Researcher: The target is the ribonuclease P protein component from Alphaproteobacteria.

Target sequence: MPGRLPRLTRRGEFLKVAGRGRKAARPGLVLQALPQPAGGLRLGFTATKKIGNAVARNRAKRRLREAARLTLGEAPPAGWDLVLIARDGTGRRPWPALLGDLRGALRQAGVPEGAAEPGLPPGHAPESAREPRP

Starting antibody Fv, numbered sequentially along each chain: VH: QVQLVQSGAEVKKPGASVKVSCKAFGYGFLFPNTHWVRQAPGQGLEWVGWIYPVLGLTRYAQKFQGRVTMTRDTSISTAYMELSRLRSDDTAVYYCARYRLGLPPGTFAYWGQGTMVTVSS VL: DIQMTQSPSSVSASVGDRVTIACQASQSISNELNWYQQRPGKAPQLLIYKASTLASGVPSRFSGSGSGTDFTLTINSLQPEDFATYYCQQGYSDSLTFGGGTKLEIK

Predicted starting complex, target first:
Amino acid sequence: MPGRLPRLTRRGEFLKVAGRGRKAARPGLVLQALPQPAGGLRLGFTATKKIGNAVARNRAKRRLREAARLTLGEAPPAGWDLVLIARDGTGRRPWPALLGDLRGALRQAGVPEGAAEPGLPPGHAPESAREPRP
Amino acid sequence: QVQLVQSGAEVKKPGASVKVSCKAFGYGFLFPNTHWVRQAPGQGLEWVGWIYPVLGLTRYAQKFQGRVTMTRDTSISTAYMELSRLRSDDTAVYYCARYRLGLPPGTFAYWGQGTMVTVSS
Amino acid sequence: DIQMTQSPSSVSASVGDRVTIACQASQSISNELNWYQQRPGKAPQLLIYKASTLASGVPSRFSGSGSGTDFTLTINSLQPEDFATYYCQQGYSDSLTFGGGTKLEIK
């Protein structure tokens, strides 16, 4: 079954996360995280205007969507609204570093990563750590 | 380390507008919301609204909808609050405030020194 | 908007006394209640957040308690520097609101 994560769709939802959410900044993104104890996981994606034209912004947002799917999709942490904000460096950030930025931002905001497990064999990166093709 | 410095006192006539600035020094101007809180002489604190400088998003208290505009200039780490159609009961000290990283976002650890706005005929 | 009601509006007490200030929300705000101290002519300063957590540098004679709608700030062994006005503030809703304040005067 395709792992589509629910999306924030209304301006009021984005404003609530912007006003109440914990914020974490990394070179590849800004994360806003709002606890929603009765809910599942919902994701919003947006971009600063500093990135450039619509093509550049959409490409950066697509990279963030794929990073979120790989990082959170198998075991989505319940009780969170997350907004991922593409920055001027998001499009140029090397893929392993972008994934690391997302994981670091989640830890900084106190969001569990889902299936991340103590005792995974050392030196084995999941195949999903590679950037997917367009 | 975070320091918020506001523009100087203003005297205005009813019907005019005022624009108060709040310059942030130190780490983190872009990431926390900047809030505005006012206090009329001898009175309590009243929340006006916030601006999120990364995206320019704003939220205003219902009382100020239609009269307040919050903006920012990220190149000089400055947030602005403009209040229009001033009346005498807008006379107050206007504070900018921000949370400290690691605290809940609606918790004000940093405050500007305040800007007195006097509205008199 | 969530209304925040503080009581008393003022209190007069002596150095060494224990003072309790109440704050009541018009609806549940969980534990998202902050306390501020404001000295005359100065900006407010954060004392307590999340109802009971002391802010950095705040003396241990200050404490907070409560959840839901009823909250208290307690000052044990009042000191001369505690002469100030105290405000509660809810951080729960999209529109933040403050209590009306409690002026603490030292006898």
């Amino acid at each position: 079954m395709p792992g589509r994560l629910p999306r924030l769709t209304r301006r009021g939802e984005f404003l609530k996360v912007a006003g109440r959410g914990r914020k974490a900044a990394r070179p590849g993104l800004v994360l806003q995280a709002l606890p929603q104890p009765a809910g599942g996981l919902r994701l919003g994606f947006t971009a600063t205007k500093k990135i450039g034209n619509a093509v550049a912004r959409n490409r950066a947002k697509r990279r963030l969507r794929e990073a979120a799917r790989l990082t959170l999709g198998e075991a989505p942490p319940a009780g969170w609204d997350l907004v991922l904000i593409a920055r001027d460096g998001t499009g140029r950030r090397p893929w392993p570093a972008l994934l690391g930025d997302l994981r670091g931002a989640l830890r900084q905001a106190g969001v569990p990563e889902g299936a991340a497990e103590p005792g995974l064999p050392p030196g084995h990166a999941p195949e999903s750590a590679r950037e997917p093709r367009p | 380390q975070v320091q918020l410095v506001q523009s100087g006192a203003e005297v205005k006539k009813p019907g005019a507008s005022v624009k108060v600035s709040c310059k942030a020094f130190g780490y983190g101007f872009l990431f926390p919301n900047t809030h505005w809180v006012r206090q009329a002489p001898g009175q309590g604190l009243e929340w006006v609204g916030w601006i999120y400088p990364v995206l320019g998003l704003t939220r205003y208290a219902q009382k100020f909808q239609g009269r307040v505009t919050m903006t920012r200039d990220t190149s000089i780490s400055t947030a602005y609050m403009e209040l229009s159609r001033l009346r005498s009961d807008d006379t107050a000290v206007y504070y900018c405030a921000r949370y400290r990283l690691g605290l809940p976002p609606g918790t004000f650890a940093y405050w500007g020194q305040g800007t007195m706005v006097t509205v008199s005929s | 908007d969530i209304q925040m009601t503080q009581s008393p509006s003022s209190v007069s007490a002596s150095v060494g006394d224990r003072v309790t200030i109440a704050c009541q929300a018009s609806q549940s705000i969980s534990n998202e209640l902050n306390w501020y101290q404001q000295r005359p002519g100065k900006a407010p300063q954060l004392l307590i957040y999340k109802a009971s957590t002391l802010a950095s540098g705040v003396p241990s004679r200050f404490s907070g308690s409560g959840s839901g709608t009823d909250f208290t700030l307690t000052i044990n062994s009042l000191q001369p520097e505690d002469f100030a006005t105290y405000y509660c503030q809810q951080g729960y809703s999209d529109s933040l609101t403050f209590g009306g304040g409690t002026k603490l005067e030292i006898k």

All structures and outcomes here are computed predictions, unverified by measurement.

The first candidate is heavy Y52A, replacing a tyrosine that rests against the target's K23, Q32 and I85. Is it harmful or helpful?

Modeller: Very harmful, apparently. The prediction no longer places the antibody reliably on the target. Alanine is probably too short to reach those residues and leaves a gap.

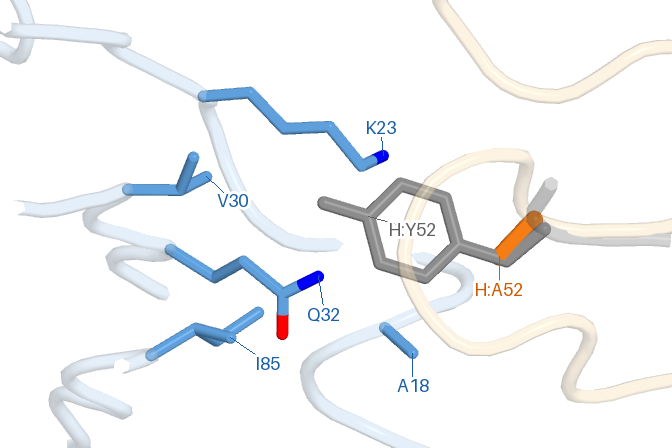
Heavy Y52A, with the old side chain gray, the new one orange, and target A18, K23, V30, Q32 and I85 blue. Only one of the repeated predictions is pictured each time, with dashes for its possible hydrogen bonds; the text goes by what most predictions agree on, which may be fewer bonds.

Researcher: Light S93 only grazes target R20. Does S93M hurt binding?

Modeller: Yes, it hurts predicted binding badly, and no dependable pose emerges. The longer methionine may disturb the loop, but serine's faint contact doesn't explain so large a loss.

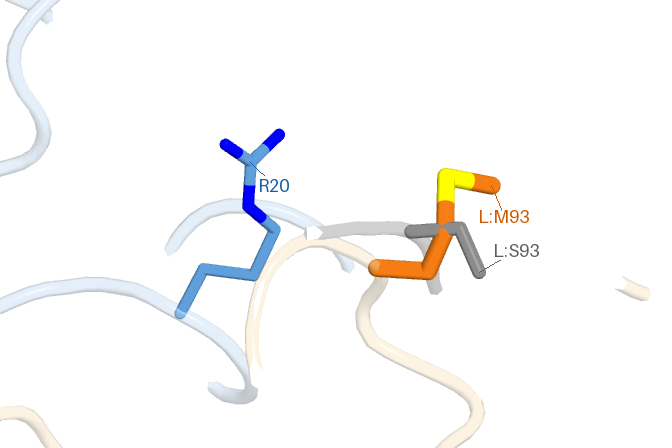
Light S93M beside target R20.

Researcher: Light G91 hydrogen-bonds to target R20 through its backbone. Would you keep G91L or drop it?

Modeller: Either way; predicted binding hardly shifts, so the starting design remains the incumbent. Leucine only brushes R20, which suggests that this backbone bond is dispensable.

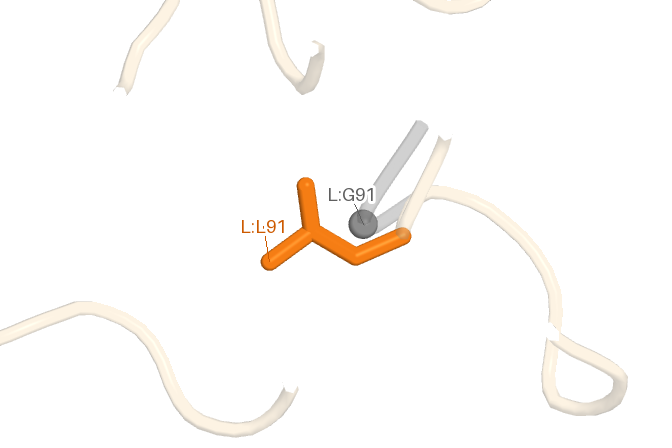
The light G91L swap, with no target residue close enough to draw.

Researcher: Heavy N33 hydrogen-bonds to target K23 and the backbone of target A18. Is N33W harmful or helpful?

Modeller: Harmful, apparently, by a wide margin. The modelled complex becomes uncertain. Tryptophan is probably too bulky here, and unable to reproduce the small amide's hydrogen bonds.

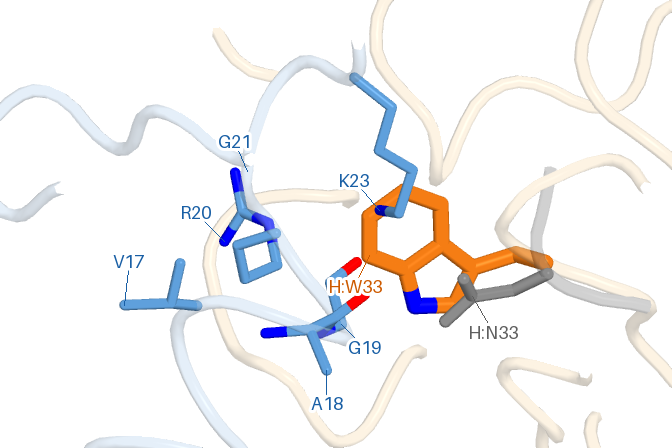
Heavy N33W laid onto the earlier design's pose, near target A18, G19 and K23.

Researcher: Heavy V54 sits against target I85. Does V54L hurt binding?

Modeller: No, it helps predicted binding greatly, and this candidate becomes the incumbent. Leucine keeps I85 and also reaches the target's V30 and T48. Its extra length likely covers nonpolar surface that valine leaves open.

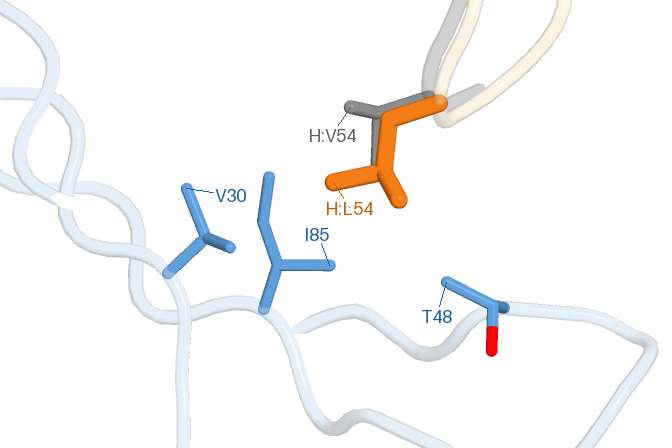
Heavy V54L with target V30, T48 and I85.

Researcher: In this incumbent, heavy N33 still bonds to the backbone of target A18. Would you keep N33R or drop it?

Modeller: Drop it; predicted binding suffers severely, and the antibody finds no convincing placement. Arginine brings positive charge near target K23, but since neutral tryptophan also fails, excess size and lost hydrogen bonding are the likelier shared causes.

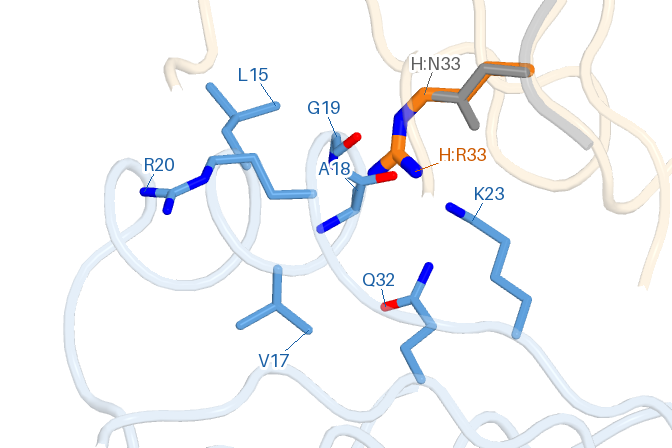
Heavy N33R overlaid on the earlier design's pose, near target A18, R20, K23 and Q32.

Researcher: Light D94 makes glancing contact with target K16 and R20. Is D94F harmful or helpful?

Modeller: Strongly harmful, apparently. Phenylalanine does lie against both residues, but that seems a poor trade for a negative charge near positive side chains. Electrostatic attraction can matter without close contact.

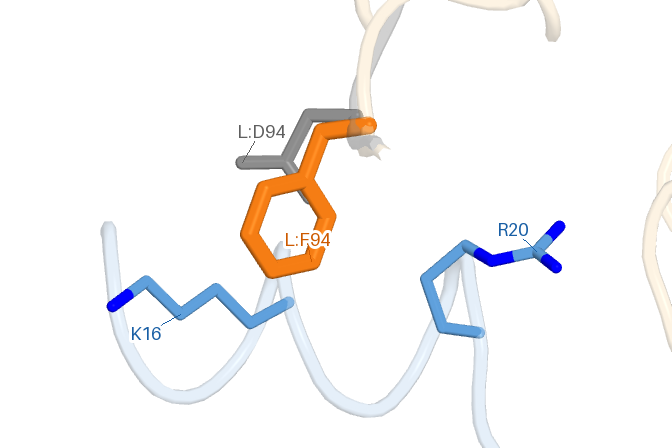
Light D94F alongside target K16 and R20.

Researcher: Heavy F31, in CDR-H1, contacts the target's A25, V30 and R87. Does F31V hurt binding?

Modeller: No, it helps in the prediction, so the incumbent now carries heavy V31 and L54. Valine contacts target K23 and V30, and its backbone hydrogen-bonds to K23. Heavy Y52 also gains contact with target A18. The smaller side chain may let the loop settle closer.

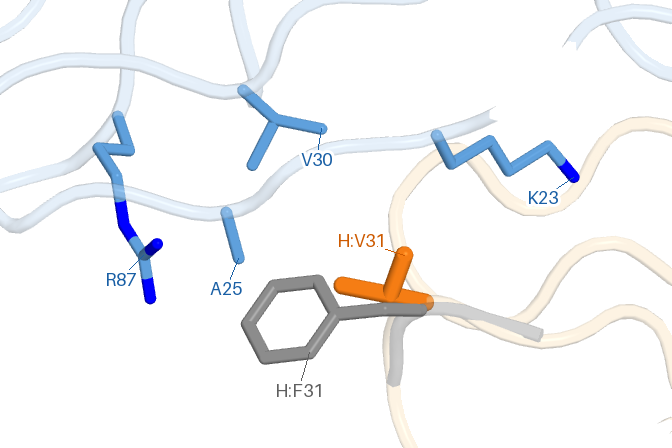
Heavy F31V among target K23, A25, V30 and R87.

Researcher: Heavy L57 leans on target L15. Would you keep L57D or drop it?

Modeller: Drop it; computed binding suffers. Aspartate still touches L15 and forms a salt bridge with target R11, while heavy Y52 loses target A18. The bridge probably doesn't repay the cost of putting a charge against a nonpolar side chain.

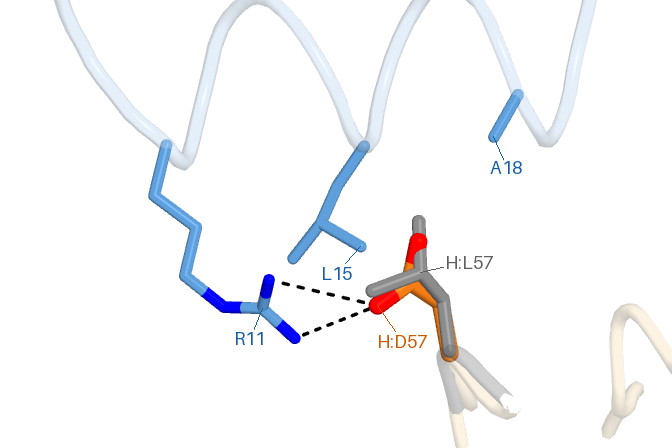
Heavy L57D with target R11, L15 and A18.

Researcher: Heavy W50 lies over target A18 and G19. Is W50T harmful or helpful?

Modeller: Harmful, apparently, and severely so. No trustworthy pose remains. Alanine and glycine offer a flat stretch of helix, which a broad indole ring can presumably cover and threonine cannot.

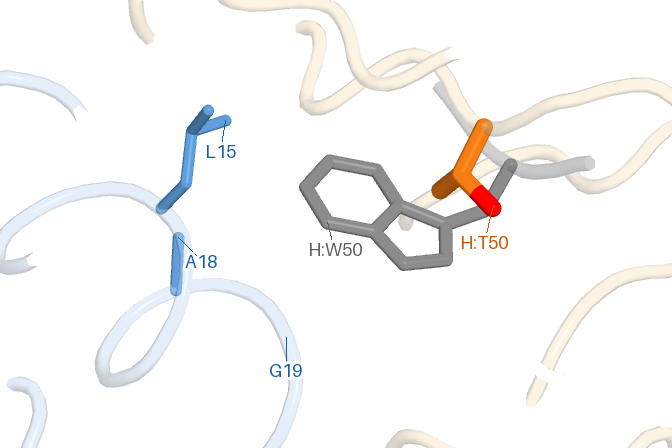
Heavy W50T next to target L15, A18 and G19.

Researcher: Heavy Y99, in CDR-H3, skims target G21 and K23. Does Y99S hurt binding?

Modeller: No, predicted binding is essentially unchanged, and the incumbent stays. Serine makes no lasting target contact, so the tyrosine's light touch seems to contribute little.

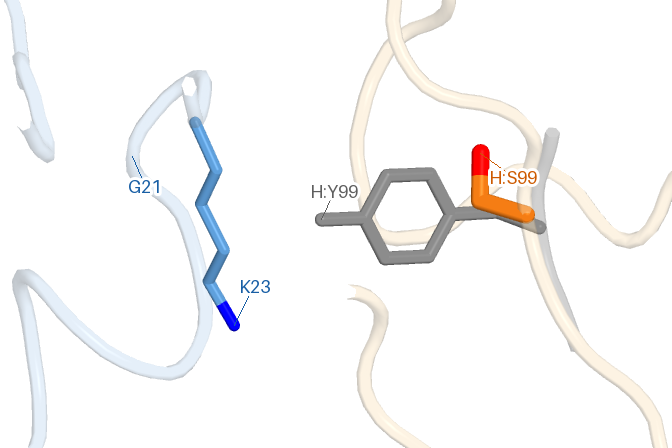
Heavy Y99S with target G21 and K23.

Researcher: Heavy Y52 now contacts target A18, K23, Q32 and I85, with a hydrogen bond to Q32. Would you keep Y52Q or drop it?

Modeller: Either way; modelled binding stays about level, so tyrosine remains. Glutamine hydrogen-bonds to Q32 but gives up the ring's packing. Meanwhile, target K23 gains contact with heavy Y99 and loses its bond to heavy N33. Unlike alanine, glutamine still reaches the target, which may be enough to break even.

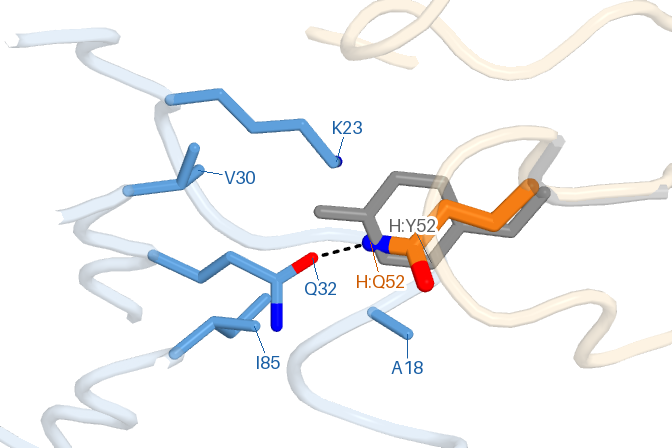
Heavy Y52Q among target A18, K23, V30, Q32 and I85.

Researcher: Heavy T58 has only marginal contact with target L15. Is T58S harmful or helpful?

Modeller: Neither, apparently, and the swap isn't carried forward. Serine's contact with L15 is just as faint, so threonine's methyl group probably matters little. A salt bridge appears between light D94 and target R20, without evident net benefit.

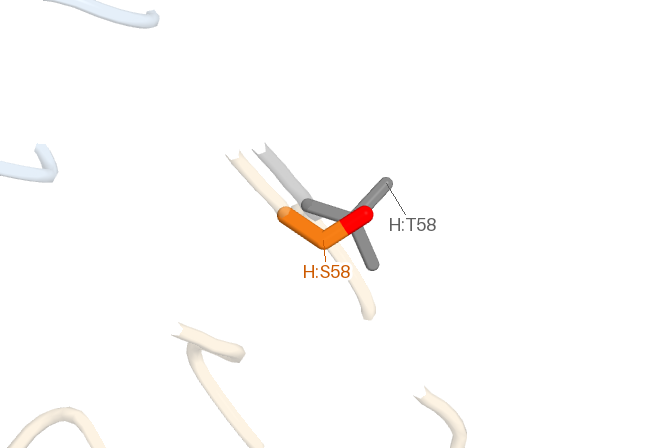
The heavy T58S swap, with no target residue near enough to show.

Researcher: Heavy Y52F removes the hydroxyl from the tyrosine that bonds to target Q32 and nestles against A18, K23, Q32 and I85. Does it hurt binding?

Modeller: No, it helps predicted binding, and this candidate becomes the incumbent. Phenylalanine retains the packing with K23, Q32 and I85, losing the hydrogen bond and the A18 contact. Perhaps stripping water from the hydroxyl costs more than its bond returns; the contacts alone don't explain the gain.

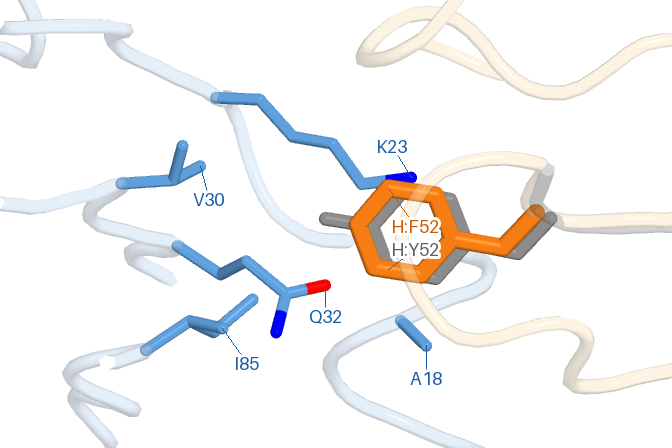
Heavy Y52F with target A18, K23, V30, Q32 and I85.

Researcher: Which design is best overall?

Modeller: The one combining heavy F31V, Y52F and V54L, which is predicted to bind far better than the start.

Its sequence: VH: QVQLVQSGAEVKKPGASVKVSCKAFGYGFLVPNTHWVRQAPGQGLEWVGWIFPLLGLTRYAQKFQGRVTMTRDTSISTAYMELSRLRSDDTAVYYCARYRLGLPPGTFAYWGQGTMVTVSS VL: DIQMTQSPSSVSASVGDRVTIACQASQSISNELNWYQQRPGKAPQLLIYKASTLASGVPSRFSGSGSGTDFTLTINSLQPEDFATYYCQQGYSDSLTFGGGTKLEIK

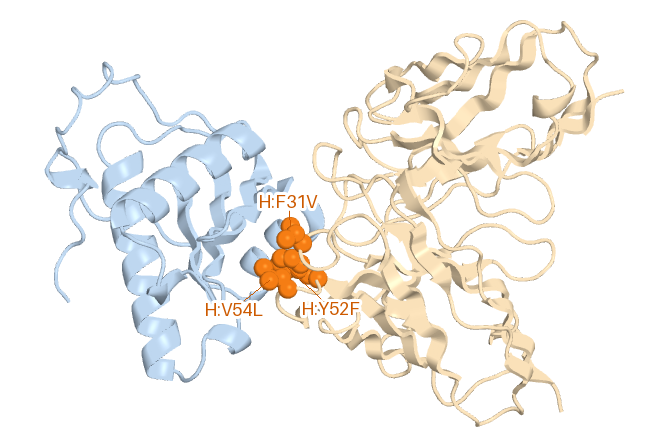
The whole final complex, target pale blue and binder pale orange, with side chains that differ from the start as orange spheres.

Researcher: What does this target want from a binder?

Modeller: The predictions favor a largely nonpolar CDR-H2. On the target's strands, heavy F52 meets K23, Q32 and I85, while heavy L54 and L55 cover I85 and nearby T48, with L54 also reaching V30. On its helix, broad heavy W50 covers A18 and G19, and heavy L57 meets L15.

In CDR-H1, they favor compact side chains: valine at heavy 31, and asparagine at heavy 33 to hydrogen-bond with target A18 and K23. Target R20 is held by heavy P105 and the backbone of light Y92, with serine at light 93 and acidic light D94 worth preserving nearby.

They argue against bulk at heavy 33, very small residues at heavy 50 or 52, and negative charge at heavy 57. Added contacts alone are a poor guide, since new packing or a new salt bridge can accompany weaker predicted binding.